# A minibinder for a 4'-phosphopantetheinyl transferase domain

The target was a 4'-phosphopantetheinyl transferase domain-containing protein from an Erysipelotrichaceae bacterium.

Target sequence: MHIYVLFKKHGSWSNGSSKTMIKELCDLIAFKDELAFDQGKPVFINSNYFLSVSHSTNLMVIAIADQEIGIDIEKDRIIDKDVIERLNLDLNNPLEDWCKREATIKLYNDAKYLYTPAPSETLYTDENIFDGYTCMVASRTKIEHSKIFHLDEQAL

Starting binder sequence: MFTEEEFNKFLKEFSKAIKKAKNPGEKKAVLDEFEDRLEEMGKPEYISSLREQYIDVVFDLEEN

A model of the two together, with the target as the first chain:
């Protein structure tokens, strides 16, 4: 699995800029597949490669793998007690649990996994890509190798 | 920056954007974008209100 990390020195990432950056990244790395948006979800049309995208504040991450994945990145923040109680988040690691649920939603493309337990085969990989952020990757099979690439936003 | 009227306008913009999103991943991206805007404004205390509204949208999807 390759994870591309883009840091924005000023401002934050938006949904529109994320789509632009996905296309520019594919061009930069000479990725030879056609990018499309299936009901807004970024997909590769003609390859056995899968992508998932997330952004929080100054960071955007684009993960490419040879299996379906969901990625979520969150800036480290205290989650409000009302949110924890409403979702019954893990009191010891509420942000990590939030990230796991959002990554699961992306893996299965089903919002019910915000409050419904994930399928039992679901695996989580904790990626330490940037200090001050929590990053979770959800998959159905073990991720053996991750390579992390820090890119300059100006290169894109 | 945030009177009650200004925050209600901000929430209305958020609600419109999240309902326009076509899949769960896009709805989360809308939440992330609006949380990031609050952070840039120095108003992170309002993030829980966005998350509560995001959760409401997710629960309403289950009714259908």
């Amino acid at each position: 699995m390759h994870i591309y990390v883009l840091f924005k020195k000023h401002g934050s990432w938006s949904n529109g800029s994320s789509k632009t950056m996905i296309k520019e990244l594919c061009d930069l790395i000479a990725f030879k597949d056609e990018l499309a948006f299936d009901q807004g979800k970024p997909v590769f049309i003609n390859s056995n490669y899968f992508l998932s995208v997330s952004h929080s504040t100054n960071l955007m991450v684009i993960a490419i793998a040879d299996q379906e994945i969901g990625i979520d990145i969150e800036k480290d923040r205290i989650i409000d007690k009302d949110v924890i109680e409403r979702l019954n988040l893990d009191l010891n690691n509420p942000l990590e649990d939030w990230c796991k649920r959002e990554a699961t939603i992306k893996l299965y493309n089903d919002a019910k996994y915000l409050y419904t337990p994930a399928p039992s085969e679901t695996l989580y990989t904790d990626e330490n890509i940037f200090d001050g952020y929590t990053c979770m990757v959800a998959s159905r099979t073990k991720i053996e190798h991750s390579k992390i690439f820090h890119l300059d936003e100006q290169a894109l | 920056m945030f009177t009650e009227e200004e925050f209600n306008k901000f929430l209305k913009e958020f609600s419109k954007a999240i309902k326009k999103a076509k899949n769960p991943g896009e709805k989360k991206a809308v939440l992330d974008e609006f949380e990031d805007r609050l952070e840039e404004m120095g108003k992170p205390e309002y993030i829980s209100s966005l998350r509560e509204q995001y959760i409401d949208v997710v629960f309403d999807l289950e009714e259908n």

All structures, and all judgments of whether a mutation helped, hurt or preserved binding, were computed rather than measured.

## Binder helix 3 and the target's helices

The first variant carried Ile55Arg. In the binder's third helix, Ile55 had rested against target Arg86 and Leu87. Predicted binding went sharply down, and no reliable complex emerged. The mutation probably forced a positive charge into a nonpolar contact, next to another arginine.

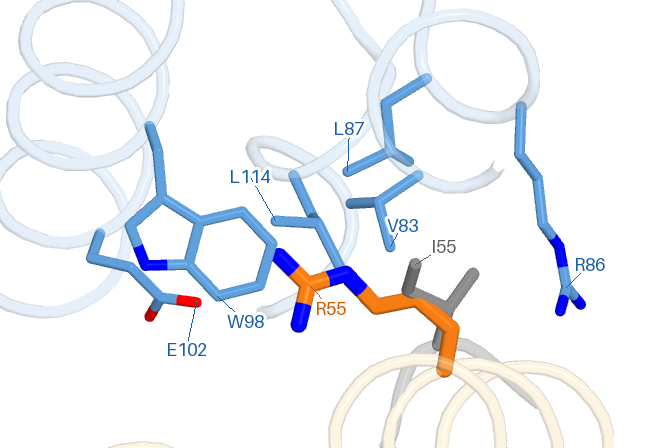
Ile55Arg on the parent's pose near target Arg86, Leu87 and Trp98, with the old side chain gray, the new one orange and target residues blue. The close-ups each come from a single predicted structure, whose polar contacts are dashed; a bond that most other predictions lack is treated as absent in the text.

Glu52Arg reversed the charge of a residue that touched target Val83 and formed a salt bridge and backbone hydrogen bond with Arg86. The model left the interface about as strong as before, and the parent sequence stayed. Arg52 paired with target Asp82 instead, apparently trading one salt bridge for another.

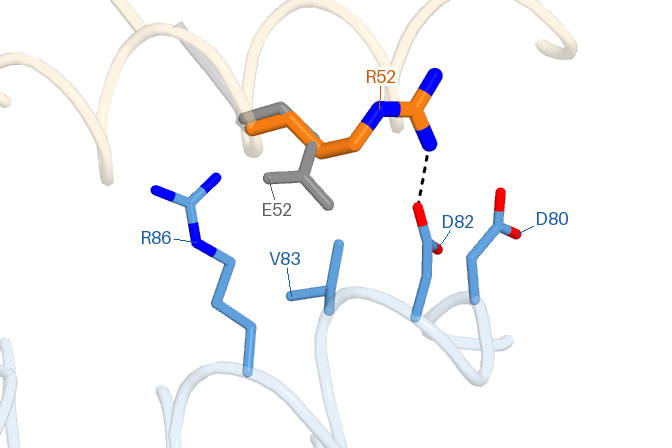
Glu52Arg with target Asp82, Val83 and Arg86.

Glu62Phe replaced a glutamate that hydrogen-bonded to target Tyr115 but lay near the like charge of Asp110. Predicted binding held steady, and the mutation was not kept. Phe62 lay against target Lys112 and Tyr115, so new packing and relief of repulsion may have offset the lost hydrogen bond.

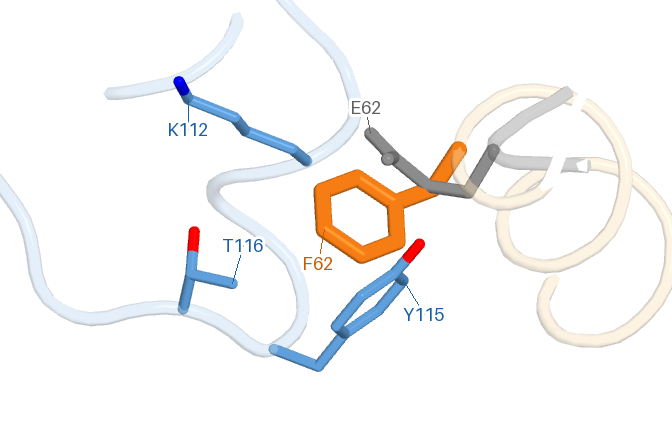
Glu62Phe with target Lys112 and Tyr115.

## Binder helix 2 and the target's loops and strands

The next variant combined Glu39Lys, Glu40His and Glu62Thr. In helix 2, Glu39 had formed salt bridges with target Lys75 and Arg77, while Glu40 hydrogen-bonded to Ser12; Glu62 still met Tyr115. The prediction was a steep fall in binding, with no dependable pose. A lysine facing positive residues was a plausible cause, though it was not tested alone.

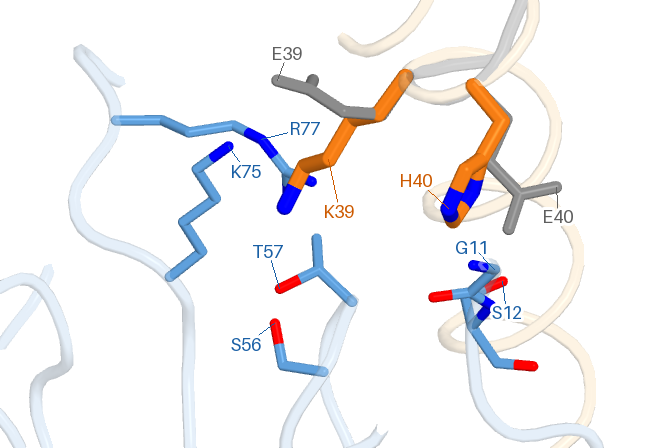
Glu39Lys and Glu40His on the parent's pose near target Ser12, Lys75 and Arg77.

Asn23Ser, Ala29Ser and Glu62Leu came together. Loop residue Asn23 had hydrogen-bonded to the backbone of target Gln39, Ala29 had grazed Asn15 and His55, and Glu62 had met Tyr115. In the model the interface strengthened, and this variant became the parent sequence. Ser23 preserved the hydrogen bond, Ser29 remained peripheral, and Leu62 packed against target Lys112 and Tyr115. Phenylalanine had reached the same partners without a gain, so the contacts did not explain the improvement.

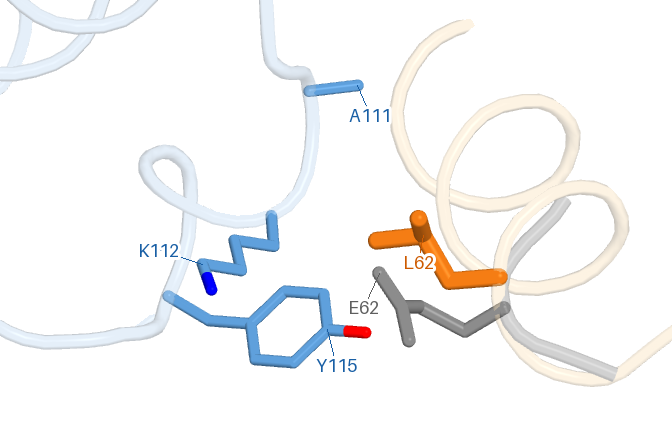
Glu62Leu with target Ala111, Lys112 and Tyr115.

Glu26Gln, Lys28His and Glu40Thr followed. Glu26 had paired with target Lys19, Lys28 with Asp72 and Glu74, and Glu40 had hydrogen-bonded to Ser12. Computed binding was much lower. Gln26 bonded to the backbone of target Gly40, His28 made only hydrogen bonds to the two acids, and Thr40 had no lasting contact. Exchanging salt bridges for neutral interactions probably contributed.

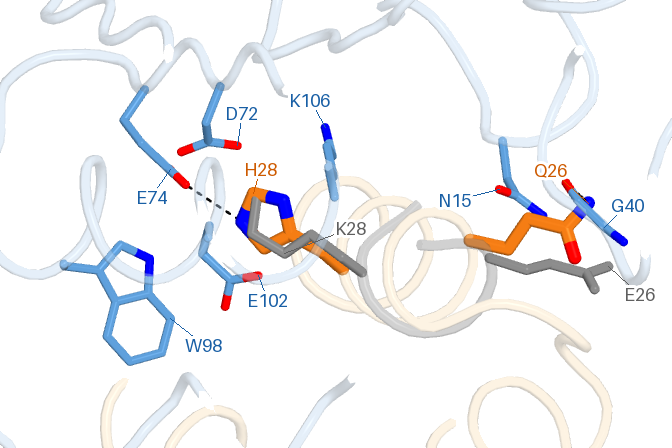
Lys28His and Glu26Gln with target Gly40, Asp72, Glu74 and Glu102.

Asp32Ser removed a carboxylate that touched target His55 and sat near the acidic Asp72 and Glu74. The predicted effect on binding was negligible, and the parent sequence was retained. Ser32 only brushed His55, and binder Glu39 and Glu40 lost some contacts, perhaps cancelling any relief of repulsion.

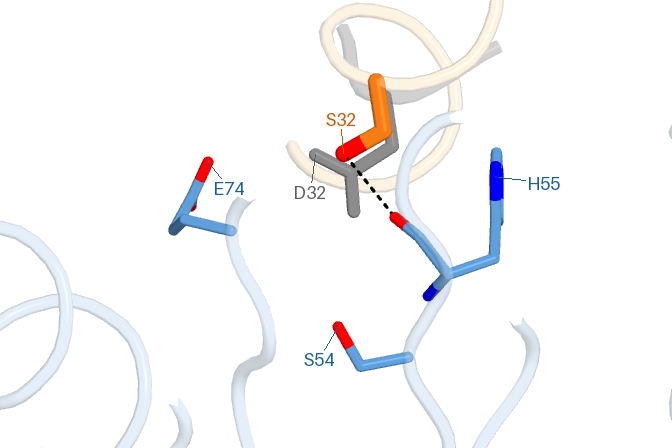
Asp32Ser with target Ser54, His55 and Glu74.

Asp36Ala shortened a side chain that touched target Ser56 and hydrogen-bonded to His55 and the backbone of Thr57. The model indicated a stronger interface, and the mutation was carried forward. Ala36 simply packed against Thr57. A carboxylate must shed water to enter an interface, and its hydrogen bonds here may not have repaid that cost.

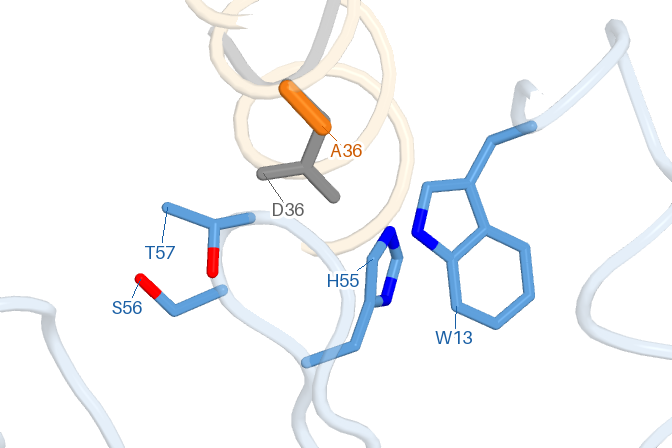
Asp36Ala with target His55, Ser56 and Thr57.

Another variant introduced Asp32Glu, Pro44Glu and Glu63Leu. Asp32 had touched target His55, Pro44 had skimmed Arg77, and Glu63 had no regular partner. Expected binding dropped greatly, and the binder adopted a different pose. Glu32 grazed target Trp13 and His55, Glu44 met Arg77, and Leu63 reached Lys41. These contacts did not reveal which mutation displaced the binder.

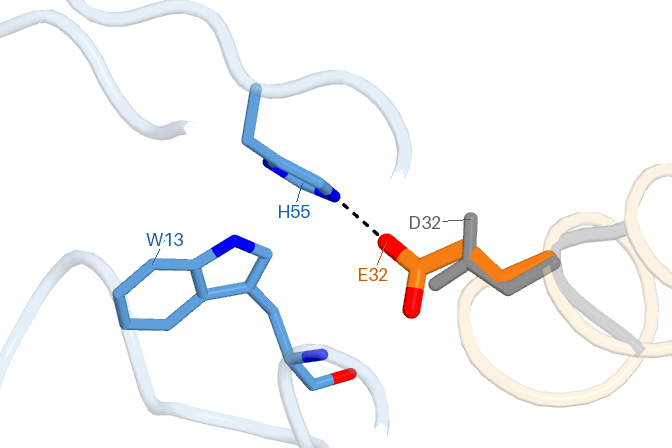
Asp32Glu near target Trp13 and His55, with the parent laid onto the variant's pose.

## The surface around target Trp98

Lys28Arg, Leu31Phe and Arg51Asn changed residues that all touched target Trp98. Lys28 had also paired with Asp72 and Glu74, and Arg51 with Glu74. Binding was predicted to be far down, and the complex could not be modelled with confidence. Enlarging two side chains while shortening the third may have spoiled the fit around the tryptophan.

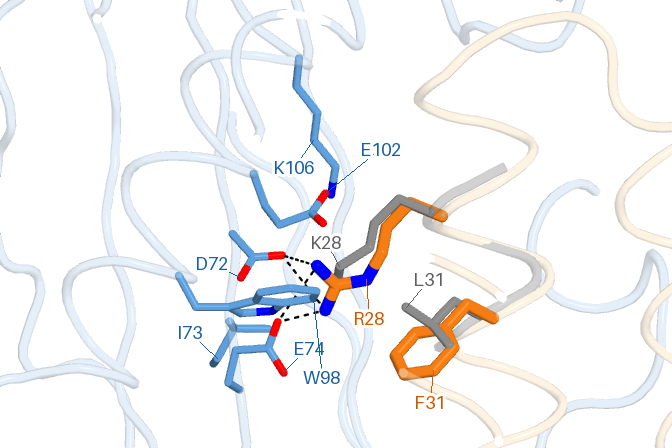
Lys28Arg and Leu31Phe with target Asp72, Glu74 and Trp98.

Pro24Ile, Glu40Ser and Tyr54Lys were tried next. Pro24 had nestled against target Ile105, Asn109, Asp110 and Ala111, and Glu40 had bonded to Ser12. Tyr54 had packed against Trp98 and Leu114 and hydrogen-bonded to Glu102. The modelled interface weakened severely, leaving no credible pose. Losing the aromatic ring beside Trp98 was one likely cause, but the other mutations could have shared the blame.

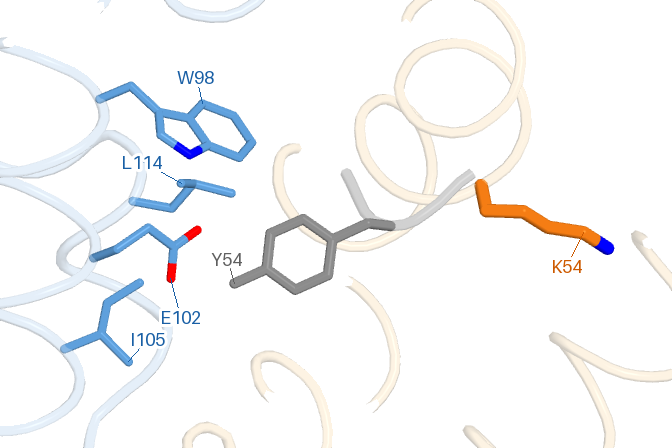
Tyr54Lys on the parent's pose near target Trp98, Glu102 and Leu114.

Lys22Arg, Glu52Pro and Ile55Tyr altered residues that had contacted target Gln39, Val83 and Arg86, and Arg86 and Leu87, respectively. Predicted binding was far lower, again without a trustworthy pose. Proline may have distorted helix 3, and tyrosine, like arginine earlier, may have been too large for position 55.

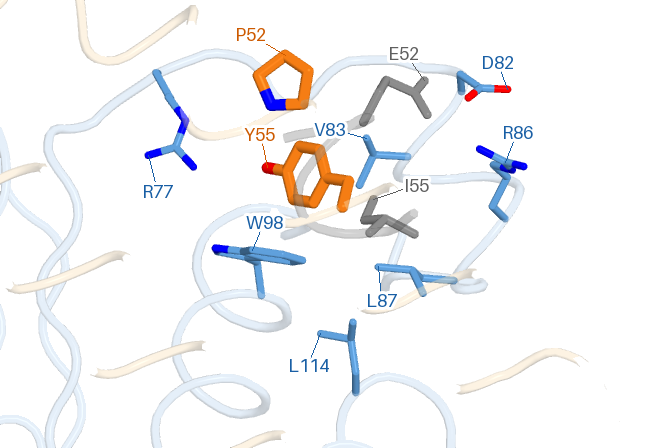
Ile55Tyr and Glu52Pro with target Val83, Arg86 and Leu87.

Pro24Tyr, Phe59Trp and Glu63Trp each installed a large aromatic side chain. Pro24 had occupied the patch around target Ile105, Phe59 had touched Arg86 and Tyr115, and Glu63 had no partner. Computed binding went down, and the variant was set aside. Tyr24 bonded to target Glu102 but lost Asn109 and Asp110, Trp59 kept only Tyr115, and Trp63 found no steady contact. The extra bulk apparently fitted less well.

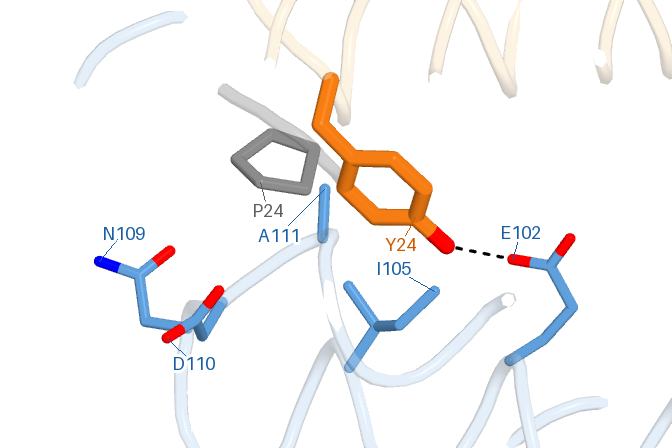
Pro24Tyr with target Glu102, Ile105 and Ala111.

Glu33Asp, Arg51Met and Phe59Ser formed the next variant. Glu33 had touched target Trp13 and Asn15, and Phe59 had met Arg86 and Tyr115. Arg51 had lain against Trp98 and paired with Glu74, close to the like charge of Arg77. The model reported a stronger interface, and this became the parent sequence. Met51 packed among target Ile79, Val83 and Trp98, Asp33 hydrogen-bonded to His55, and Ser59 to Tyr115. Binder Glu35 replaced Glu39 as the partner of target Arg77. Methionine plausibly suited this nonpolar patch better than arginine, although its contribution was not isolated.

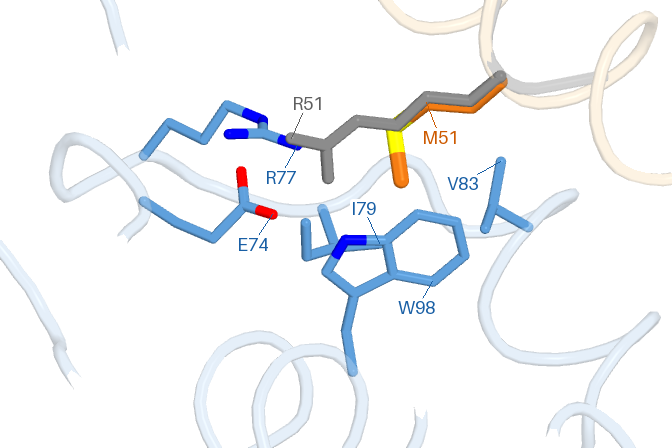
Arg51Met with target Arg77, Ile79, Val83 and Trp98.

## Behind the interface and along its charged rim

Leu50Ala trimmed a helix 3 residue that had no consistent contact with the target. Predicted binding was drastically lower, and no reliable pose remained. Interface contacts could not account for this; Leu50 probably supported the binder's own fold.

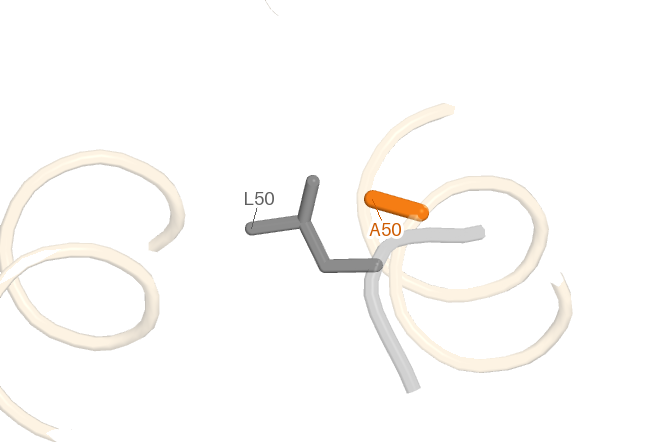
Leu50Ala on the parent's pose, with no target residue near enough to be drawn.

Lys28Arg was then combined with Arg37Glu and Leu62Asp. Lys28 had paired with target Asp72 and Glu74 and touched Trp98, Arg37 had no partner, and Leu62 had packed against Ala111, Lys112 and Tyr115. The prediction was a large loss of binding. Arg28 added a salt bridge to target Glu102 but left Trp98, and Glu37 stayed out of contact. Asp62 bonded to Tyr115 but restored a negative charge near Asp110. That repulsion and the lost packing may have outweighed the new bonds.

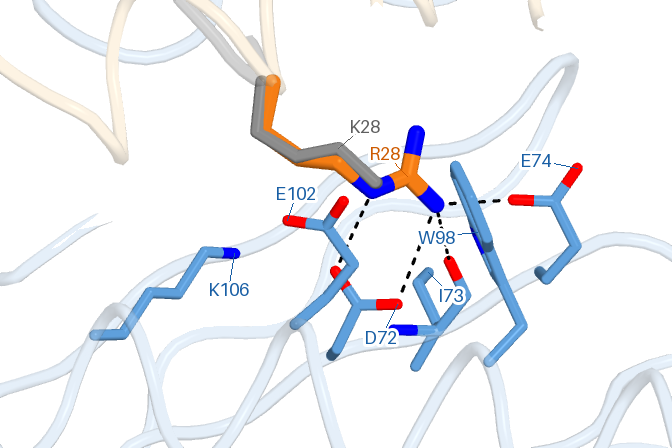
Lys28Arg with target Asp72, Glu74, Trp98 and Glu102.

Leu31Arg, Asp32Thr and Glu39Gln changed helix 2, where Leu31 had touched target Trp98, Asp32 had touched His55, and Glu39 had paired with Lys75. The modelled interface became much weaker, and the pose shifted. Arg31 formed salt bridges with target Glu74 and Glu102 but approached Arg77, while Thr32 and Gln39 made only glancing contacts. Binder Lys28 and Ala36 lost their packing, suggesting that the new ion pairs came at the expense of overall fit.

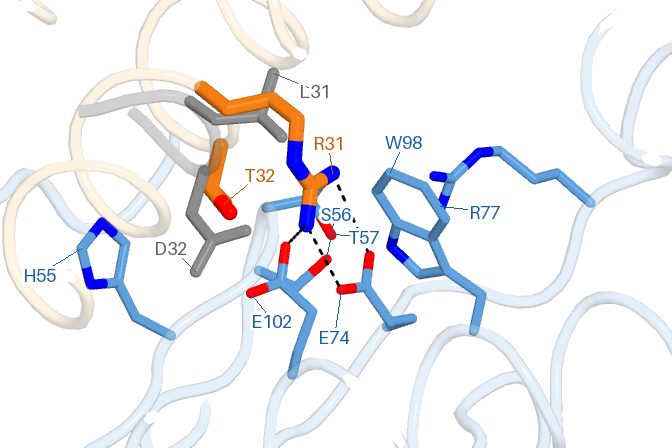
Leu31Arg and Asp32Thr with target His55, Glu74, Arg77 and Trp98.

## The whole interface

The best design carried Asn23Ser, Ala29Ser, Glu33Asp, Asp36Ala, Arg51Met, Phe59Ser and Glu62Leu. It was predicted to bind far better than the starting sequence, with a confidently modelled interface.

Final binder sequence: MFTEEEFNKFLKEFSKAIKKAKSPGEKKSVLDDFEARLEEMGKPEYISSLMEQYIDVVSDLLEN

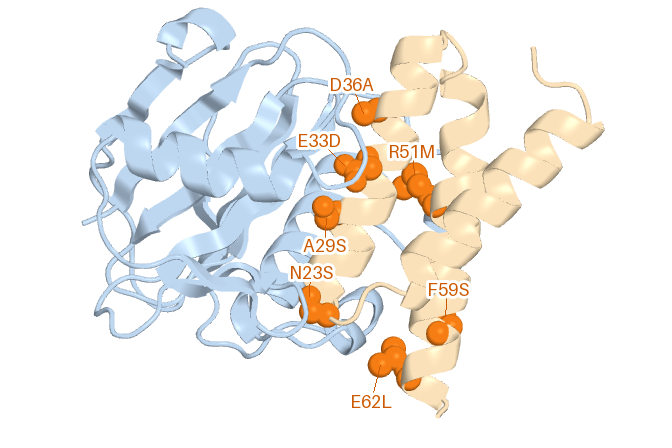
The final complex, with the target pale blue, the binder pale orange and side chains that differ from the start as orange spheres.

The predictions favored a closely fitted, largely nonpolar center. Binder Leu31, Met51 and Tyr54 gathered around target Trp98, with Ile55 against Arg86 and Leu87. Compact Pro24 met target Ile105 and Ala111, Val58 met Leu114, and Leu62 lay beside Tyr115. Position 36 did better with alanine than aspartate against target Thr57.

Around this center, the favored design matched the target's charges: Lys28 faced Asp72 and Glu74, Glu26 faced Lys19, Glu35 and Glu39 faced Arg77 and Lys75, and Glu52 and Asp56 faced Arg86. Binder Asp33, Glu40 and Ser59 supplied hydrogen bonds to target His55, Ser12 and Tyr115. Positions 32, 52 and 62 each tolerated a single substitution.

The clearest things to avoid, according to the predictions, were arginine at position 55 and alanine in place of Leu50. Evidence from combined mutations also argued against replacing Lys28, Glu39, Glu40 or Tyr54, adding bulk at positions 24, 31 and 55, placing proline within helix 3, or seeking extra salt bridges at the cost of packing.